Engineer: What is the starting design, and how does it sit?

Analyst: It is an 85-residue minibinder against a protostome carbonyl reductase (NADPH). All structures and outcomes here come from computational prediction, and real binding may differ.

Engineer: The target sequence is MTRIAVVTGGNKGIGFCIVKQLCQKFNGIVYLTARNTNLGQAAVTELEKLGLKPHFHQLDVSDDDSVNVFKEYLSKTYNRLDILINNAAIAFKMDATDPFGIQAEETLKINYFGLKKVCNALYPLLKPHARVVHLSSGAGHLSKIPGASLRAKLSDPDLTEEDLDKLMNDFISSAKAGTHVEAGWPQSAYSVSKVGVSTLTRIHQKLFDKDAREDLVVNSVHPGFVDTDMTSHGRSSAFSRYRASMMTPDRGAQAPVYLALLPPNTDIKGKYIWSDNTVVDWLAESTPPL

The binder starts as SEEREILKKIYKAMKKVFKALLFIEELHKKGIISKKELEEAEKELINIFMKLEKLFLKIQDDSGMYQAYPALYDFSDDDDNKIYI

A model of the two together, with the target as the first chain:
Amino acid sequence: MTRIAVVTGGNKGIGFCIVKQLCQKFNGIVYLTARNTNLGQAAVTELEKLGLKPHFHQLDVSDDDSVNVFKEYLSKTYNRLDILINNAAIAFKMDATDPFGIQAEETLKINYFGLKKVCNALYPLLKPHARVVHLSSGAGHLSKIPGASLRAKLSDPDLTEEDLDKLMNDFISSAKAGTHVEAGWPQSAYSVSKVGVSTLTRIHQKLFDKDAREDLVVNSVHPGFVDTDMTSHGRSSAFSRYRASMMTPDRGAQAPVYLALLPPNTDIKGKYIWSDNTVVDWLAESTPPL
Amino acid sequence: SEEREILKKIYKAMKKVFKALLFIEELHKKGIISKKELEEAEKELINIFMKLEKLFLKIQDDSGMYQAYPALYDFSDDDDNKIYI
């Protein structure tokens, strides 16, 4: 049976390079998905120029109908899924004028709830030995949550997905009310969303461990400090030289692809992975040094 | 919050330094400044950018206002308040 890999947000940046590297290393069909059909098809055309043959399907992780259409397509066409890489995400710019409560709601809608929507729709299609990868961040480490009571809840081994959804909605409500810092949340909706993703990874692996399908693995990963705006930055040769030490999107794709291709019966499951493939203690008091 | 407003101003200053790099390179292409003048100006502008970046990251870390790395360095002029990562 032909194996199937899916990458969300695959039309640019790290997602594009994850698709490229999977096309080079994975024996199976790689789906580049994107919310914008024209941008997704343009990205496929670019990869075809390199001799690669990704497939395209539209997917907006925040849109129930889009997710259901894609689920039905995969079910009817293949009835299987072997690799799922949840890369699609948003961030508000530092100078955005939207009220913080609105930023929180929209950020969580995509980065947490949208990711979860794709998981809930597609997990029934997973086959034995499937690999799920969530793109998280260094900002997704538990230590980024100032409130000790919140950290205790998020790290509780008995925390359910329903419990986590309530915590994420509590953040949104408190952000709209302006009380989120008092409640122990950080002033970054992006960080809360990625902490949520890393927490969800731990919850999903516990469910996978009890699943009748053997060797299901989910991990979250910080891809590194990646320069995804290389086109704009490349307009200045001086800035390009200054930024040459930053990770390229191709280098940022390395850890996600490594996790997607982990061998059968790996012990690396339910973990939080750094850009150098090392397992990071998500419960530690701080992230590793650079 | 006061920290958020400070971070916004530093971010805007970083964007202006990037745009100054583009402008100085244009002046050289037009023959208005020499290669030596270009290199000297670029060195100073990059140094300013480095100092602003260090200050931004310190204040970000002290305040917990962690920004997505791609959004921090998005210097485009588009009107969209958010980026797709």
């Amino acid at each position: 049976m032909t194996r199937i890999a899916v990458v969300t947000g695959g039309n640019k940046g790290i997602g594009f390079c994850i698709v490229k590297q999977l096309c080079q290393k994975f024996n199976g069909i790689v789906y580049l998905t994107a919310r914008n059909t024209n941008l997704g098809q343009a990205a496929v055309t670019e990869l075809e120029k390199l001799g690669l043959k990704p497939h395209f399907h539209q997917l907006d992780v925040s849109d129930d109908d889009s997710v259901n259409v894609f689920k039905e397509y995969l079910s009817k066409t293949y009835n299987r899924l072997d690799i799922l890489i949840n890369n699609a995400a948003i961030a508000f710019k530092m100078d955005a004028t939207d009220p913080f409560g609105i930023q929180a709601e929209e950020t969580l809608k995509i980065n947490y709830f949208g990711l979860k929507k794709v998981c809930n729709a597609l997990y029934p299609l997973l086959k034995p030995h499937a690999r799920v990868v969530h793109l998280s961040s260094g900002a997704g480490h538990l230590s980024k949550i100032p409130g000790a009571s919140l950290r205790a809840k998020l790290s509780d081994p008995d925390l359910t997905e329903e419990d986590l959804d309530k915590l994420m909605n509590d953040f949104i409500s408190s952000a709209k009310a302006g009380t989120h810092v008092e409640a122990g949340w950080p002033q970054s909706a992006y960080s809360v969303s990625k902490v949520g993703v890393s927490t969800l990874t731990r919850i999903h692996q516990k469910l996978f461990d009890k699943d009748a399908r053997e060797d299901l693995v989910v991990n979250s990963v910080h891809p590194g400090f990646v320069d995804t705006d290389m086109t704009s930055h490349g307009r200045s040769s001086a800035f390009s030289r200054y930024r040459a030490s930053m990770m390229t999107p191709d280098r940022g794709a390395q850890a996600p692809v490594y996790l997607a291709l982990l061998p059968p019966n790996t012990d690396i499951k339910g973990k939080y992975i750094w850009s150098d493939n090392t397992v990071v203690d998500w419960l530690a008091e701080s992230t590793p040094p650079l | 919050s006061e920290e958020r407003e400070i971070l916004k101003k530093i971010y805007k200053a970083m964007k202006k330094v990037f745009k100054a790099l583009l402008f100085i390179e244009e002046l050289h292409k037009k023959g208005i400044i020499s290669k030596k003048e270009l290199e000297e100006a670029e060195k100073e502008l990059i140094n300013i950018f480095m100092k602003l970046e260090k200050l931004f990251l310190k204040i970000q870390d002290d305040s917990g206002m962690y920004q997505a790395y791609p959004a921090l360095y998005d210097f485009s002029d588009d009107d969209d308040n958010k980026i797709y990562i």

Where do they meet?

Analyst: The binder's first two helices lie against the target's M94 and its S236 to R243 stretch. A loop and short helix reach target Y190 and F225, and a terminal strand pairs with target A89 and A91.

Engineer: The first design swaps binder E3, a first-helix residue with no lasting target contact. What does E3D do?

Analyst: It is predicted to be neutral. The shorter acid also stays clear of the target, and the starting design remains the incumbent.

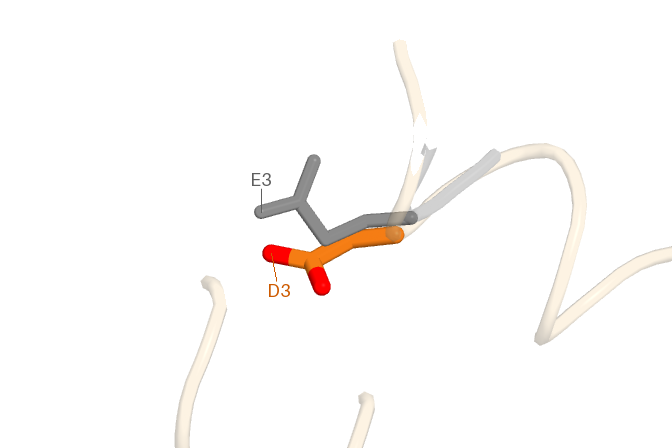
E3D, with no target residue near enough to draw; close-ups show old side chains in gray, new ones in orange and target residues in blue. Only one of the repeated predictions is pictured each time, with dashes for its possible hydrogen bonds; the discussion ignores those that don't recur across predictions.

Engineer: What about D78L? That loop aspartate forms a salt bridge with target K93.

Analyst: It is a predicted loss. The binder cannot be placed reliably, so its new contacts are unknown. Leucine cannot pair with a charge, which may be the cost.

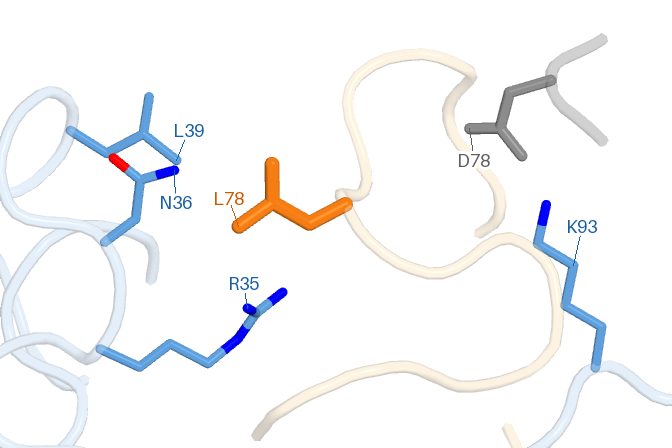
D78L overlaid on the earlier pose, with target R35, N36, L39 and K93.

Engineer: Next come F49Y and Q67E. F49, in the second helix, rests against target F239 and Y242. Loop residue Q67 touches target M94 and hydrogen-bonds to the F92 backbone.

Analyst: The pair is predicted to be tolerated, without displacing the incumbent. Tyrosine keeps both aromatic partners, while glutamate loses the backbone bond and only grazes the target. That bond seems dispensable here.

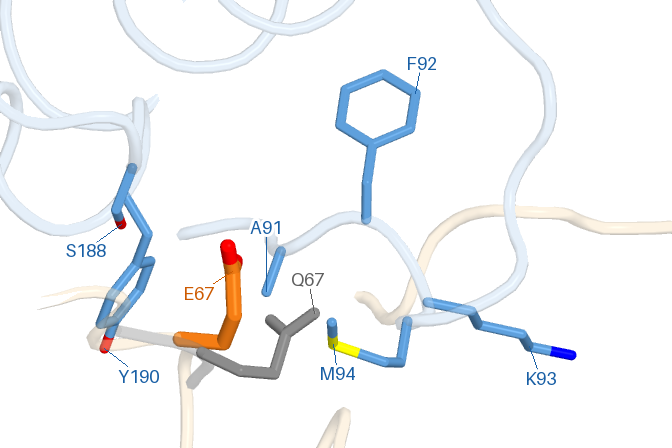
Q67E near target F92, M94, S188 and Y190.

Engineer: And E53D, F56L and M65A? In the second helix, E53 bonds to target Y242 and R243, and F56 touches target M94. M65, in a loop, meets target Q187.

Analyst: This design underperforms badly in silico, and no dependable pose emerges. All three side chains shrink, so they may fall short of their partners, but none can be singled out.

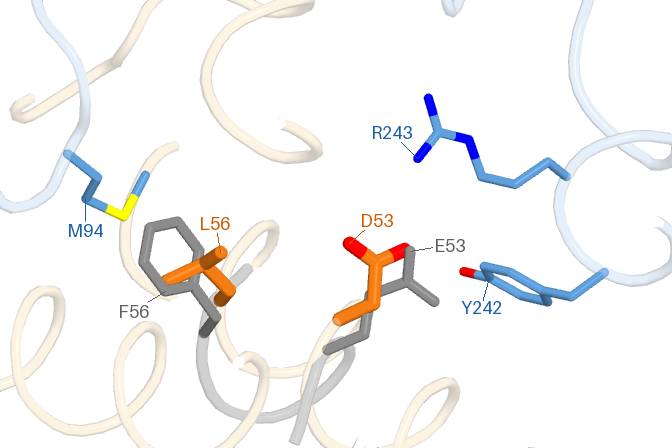
E53D and F56L with target M94, Y242 and R243.

Engineer: Loop residue F75 sits against target H233 and F239. How does F75R fare?

Analyst: It is predicted to be damaging. Arginine leaves both rings and only brushes target T231, while contacts elsewhere shift. A flexible, charged side chain probably substitutes poorly for a ring in this aromatic patch.

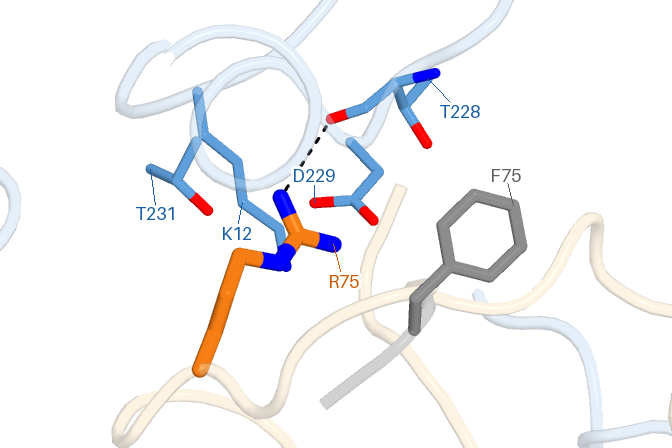
F75R, with the old binder overlaid on the new pose, near target T228, D229 and T231.

Engineer: Take F18Y, L22V and A68P. In the first helix, F18 touches target H233 and F239, and L22 touches target R235 and S236. Loop residue A68 meets target Y190.

Analyst: Together they are predicted to be neutral, so the incumbent stays. Tyrosine retains F239, valine hardly reaches S236, and proline adds target A91 to Y190. Small gains and losses may cancel.

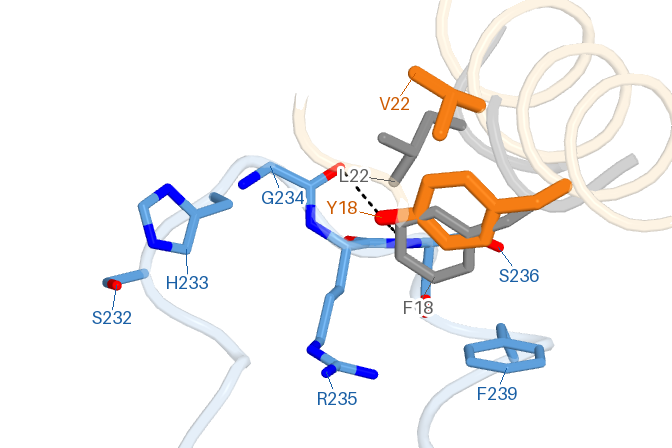
F18Y and L22V beside target H233, R235, S236 and F239.

Engineer: What of K8E, E25I and F49M? First-helix K8 touches target M94, and E25 hydrogen-bonds to target S236 and the backbone of S237 and A238. F49 lies against target F239 and Y242.

Analyst: They bring a predicted loss. E8 keeps M94 and lies against target D95, another acid. I25 trades its hydrogen bonds for contact with F239, and M49 keeps only Y242. Losing the glutamate's hold on the start of a target helix is one plausible cause.

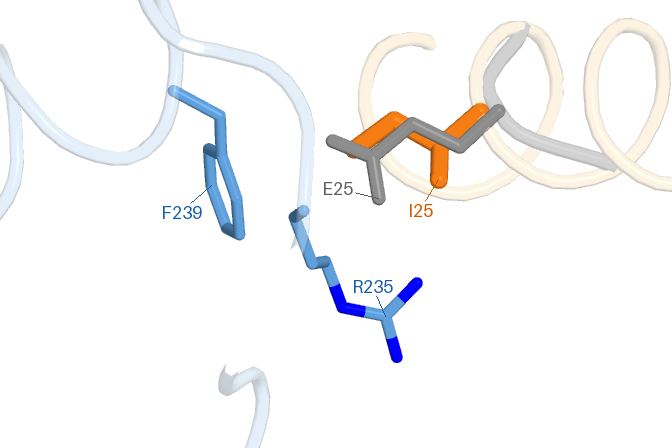
E25I, with the old binder overlaid on the new pose, near target R235 and F239.

Engineer: Now L22H, K82R and Y84A. L22 touches target R235 and S236. On the strand, K82 meets target F92 and pairs with E106, while Y84 contacts target K12, R35 and I90.

Analyst: The combination is predicted to be deleterious. Histidine bonds to the target's G234 backbone, but arginine loses the salt bridge and nears the positive target R35. Alanine gives up R35 and I90. The strand's losses could explain it, though no swap is isolated.

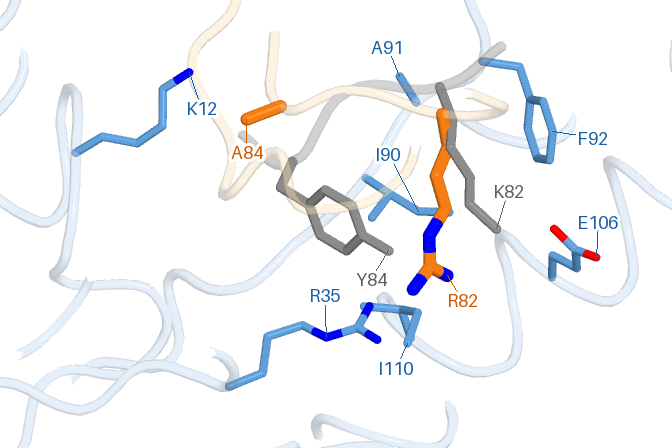
K82R and Y84A with target K12, R35, I90, F92 and E106.

Engineer: How about Y69A, N81D and I83V? Y69, in the short helix, contacts target F225, V226, M246 and R243. Loop residue N81 and strand residue I83 pair with the target backbone at K93 and A91, and N81 also meets target A96 and D98.

Analyst: This design outperforms in silico and becomes the incumbent. Both backbone pairings persist, and D81 gains hydrogen bonds to target T97 despite the nearby acidic D98. A69 keeps only F225, but binder Y73 now reaches F225 and M246. The new bonds or the repacking may be responsible.

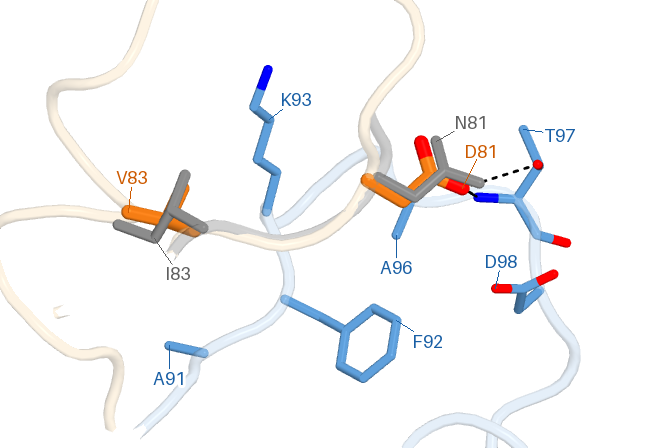
N81D and I83V with target A91, K93, A96, T97 and D98.

Engineer: On that background, what do F18Y and P70E do? F18 touches target S232, H233 and F239, and P70, in the short helix, touches target T228.

Analyst: They give a predicted gain and are carried forward. Y18 keeps F239 and hydrogen-bonds to the target's S236 backbone, while E70 retains T228. The hydroxyl may help, but F18Y was also part of a neutral set, so the credit is uncertain.

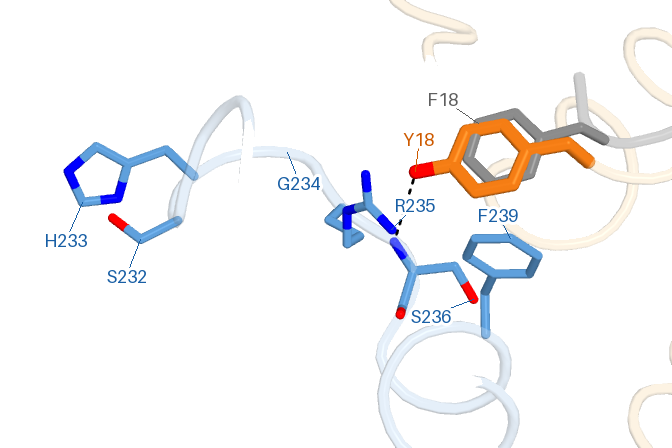
F18Y beside target S232, H233, S236 and F239.

Engineer: The binder's own K12, in the first helix, only skims target D95. What happens with K12R?

Analyst: It is predicted to be tolerated, and the incumbent stands. Arginine is just as marginal there, so exchanging these positive side chains seems to matter little.

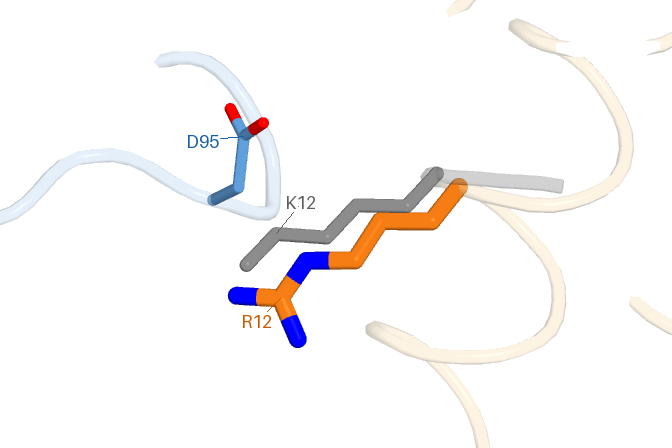
Binder K12R near target D95.

Engineer: And E3D with A68P? E3 still has no regular partner, and A68 touches target Y190.

Analyst: They are predicted to be neutral and are not kept. D3 remains uninvolved, and proline again contacts target A91 and Y190. The site apparently accommodates its compact ring.

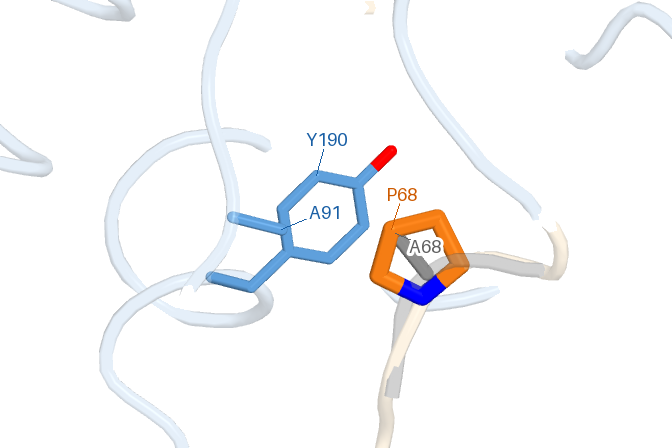
A68P with target A91 and Y190.

Engineer: Consider A68R, D74E and K82L. A68 meets target Y190, loop residue D74 lies against target K93, and K82 contacts target F92 and E106.

Analyst: That is a large predicted loss. Arginine adds a hydrogen bond to Y190, but E74 sits near the like-charged target D229. Leucine touches target I90 and F92 and forfeits the E106 salt bridge. Both designs that break this bridge underperform, which is suggestive, though each carries other swaps.

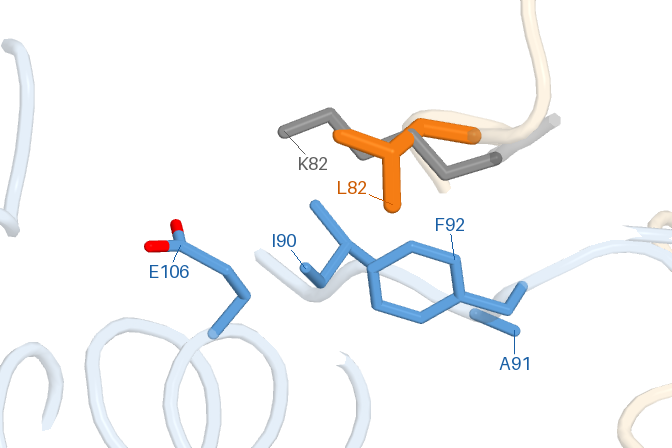
K82L with target I90, A91, F92 and E106.

Engineer: What about A71G, D81E and Y84R? A71, in the short helix, touches target A91. D81 contacts target F92, K93, A96 and T97, and Y84 contacts target K12, R35 and I90.

Analyst: They are predicted to be severely damaging. Glycine loses A91, E81 keeps its hydrogen bonds, and R84 brings positive charge beside target R35. Repulsion there, or a short helix loosened by glycine, could account for it.

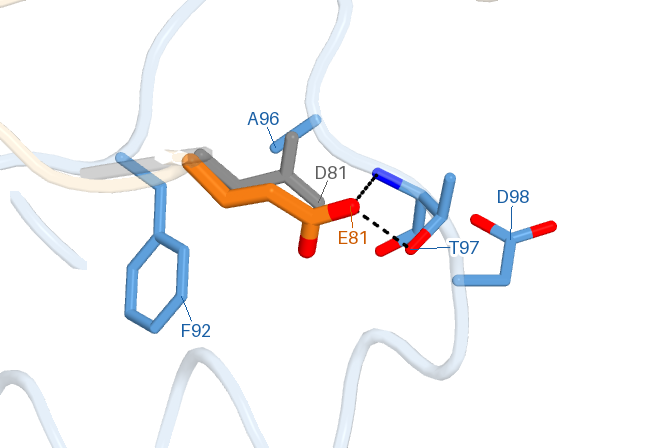
D81E with target F92, A96, T97 and D98.

Engineer: Then M65A and S76D, both in loops. M65 rests against target Q187, and S76 just grazes target K93.

Analyst: The pair is predicted to be advantageous and becomes the incumbent. A65 makes little contact, but the backbones of binder S63 and G64 now bond to Q187, perhaps because there is more room. D76 bonds to K93 through its backbone. M65A also belonged to a badly underperforming set, so suspicion there shifts toward E53D and F56L.

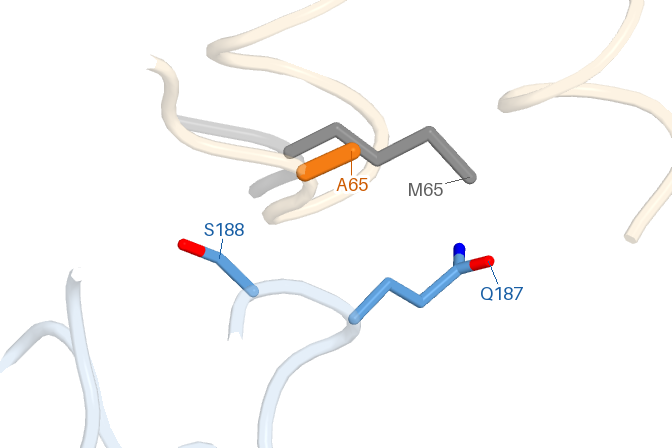
M65A near target Q187 and S188.

Engineer: Loop residue D77 has no consistent target contact. What does D77N do?

Analyst: It is predicted to be beneficial and is kept. The backbones of binder N77 and D74 now bond to target K93, and binder D76 bonds to the target's R235 backbone. Removing a charge from this very acidic loop may let it settle better.

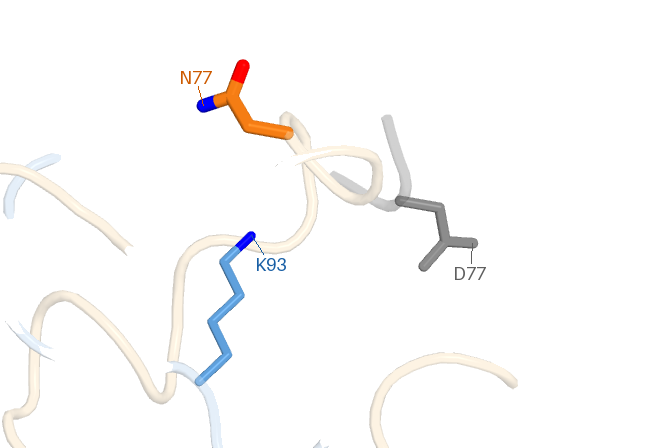
D77N, with the old binder overlaid on the new pose, near target K93.

Engineer: Which design is best overall?

Analyst: That one, which far outperforms the start in silico and has a confidently predicted interface. It carries F18Y, M65A, Y69A, P70E, S76D, D77N, N81D and I83V.

Its sequence is SEEREILKKIYKAMKKVYKALLFIEELHKKGIISKKELEEAEKELINIFMKLEKLFLKIQDDSGAYQAAEALYDFDNDDDDKVYI

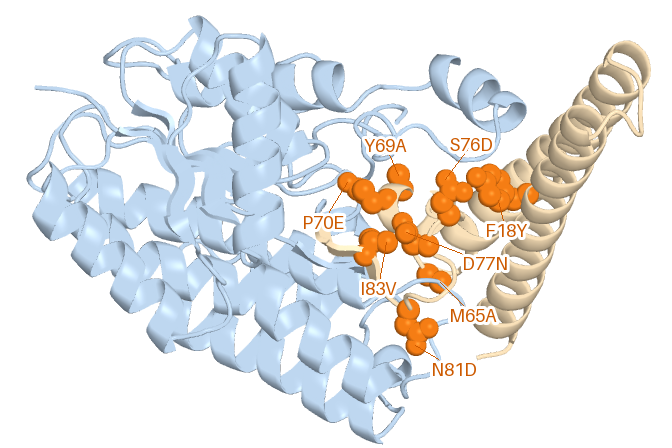
The final complex, with the target in pale blue, the binder in pale orange and side chains that differ from the start as orange spheres.

Engineer: So what does this target want from a binder?

Analyst: The predictions favor aromatic side chains at binder positions 18, 49 and 75 around target F239, and a loop that offers backbone hydrogen bonds to target K93, with asparagine at 77 and aspartate retained at 78. The best design also pairs its end with the target's A89 to K93 stretch, using D81 beside T97, K82 against E106 and Y84 over R35 and I90.

Evidence from combined swaps is less certain, but it favors keeping binder E25, E53 and F56, with alanine at 65 and 69 and alanine or proline at 68. Positions 3 and 12 accept conservative swaps. The predictions argue against arginine at 75 and leucine at 78 and, more tentatively, against breaking the E106 salt bridge or placing like charges beside target R35 or D229.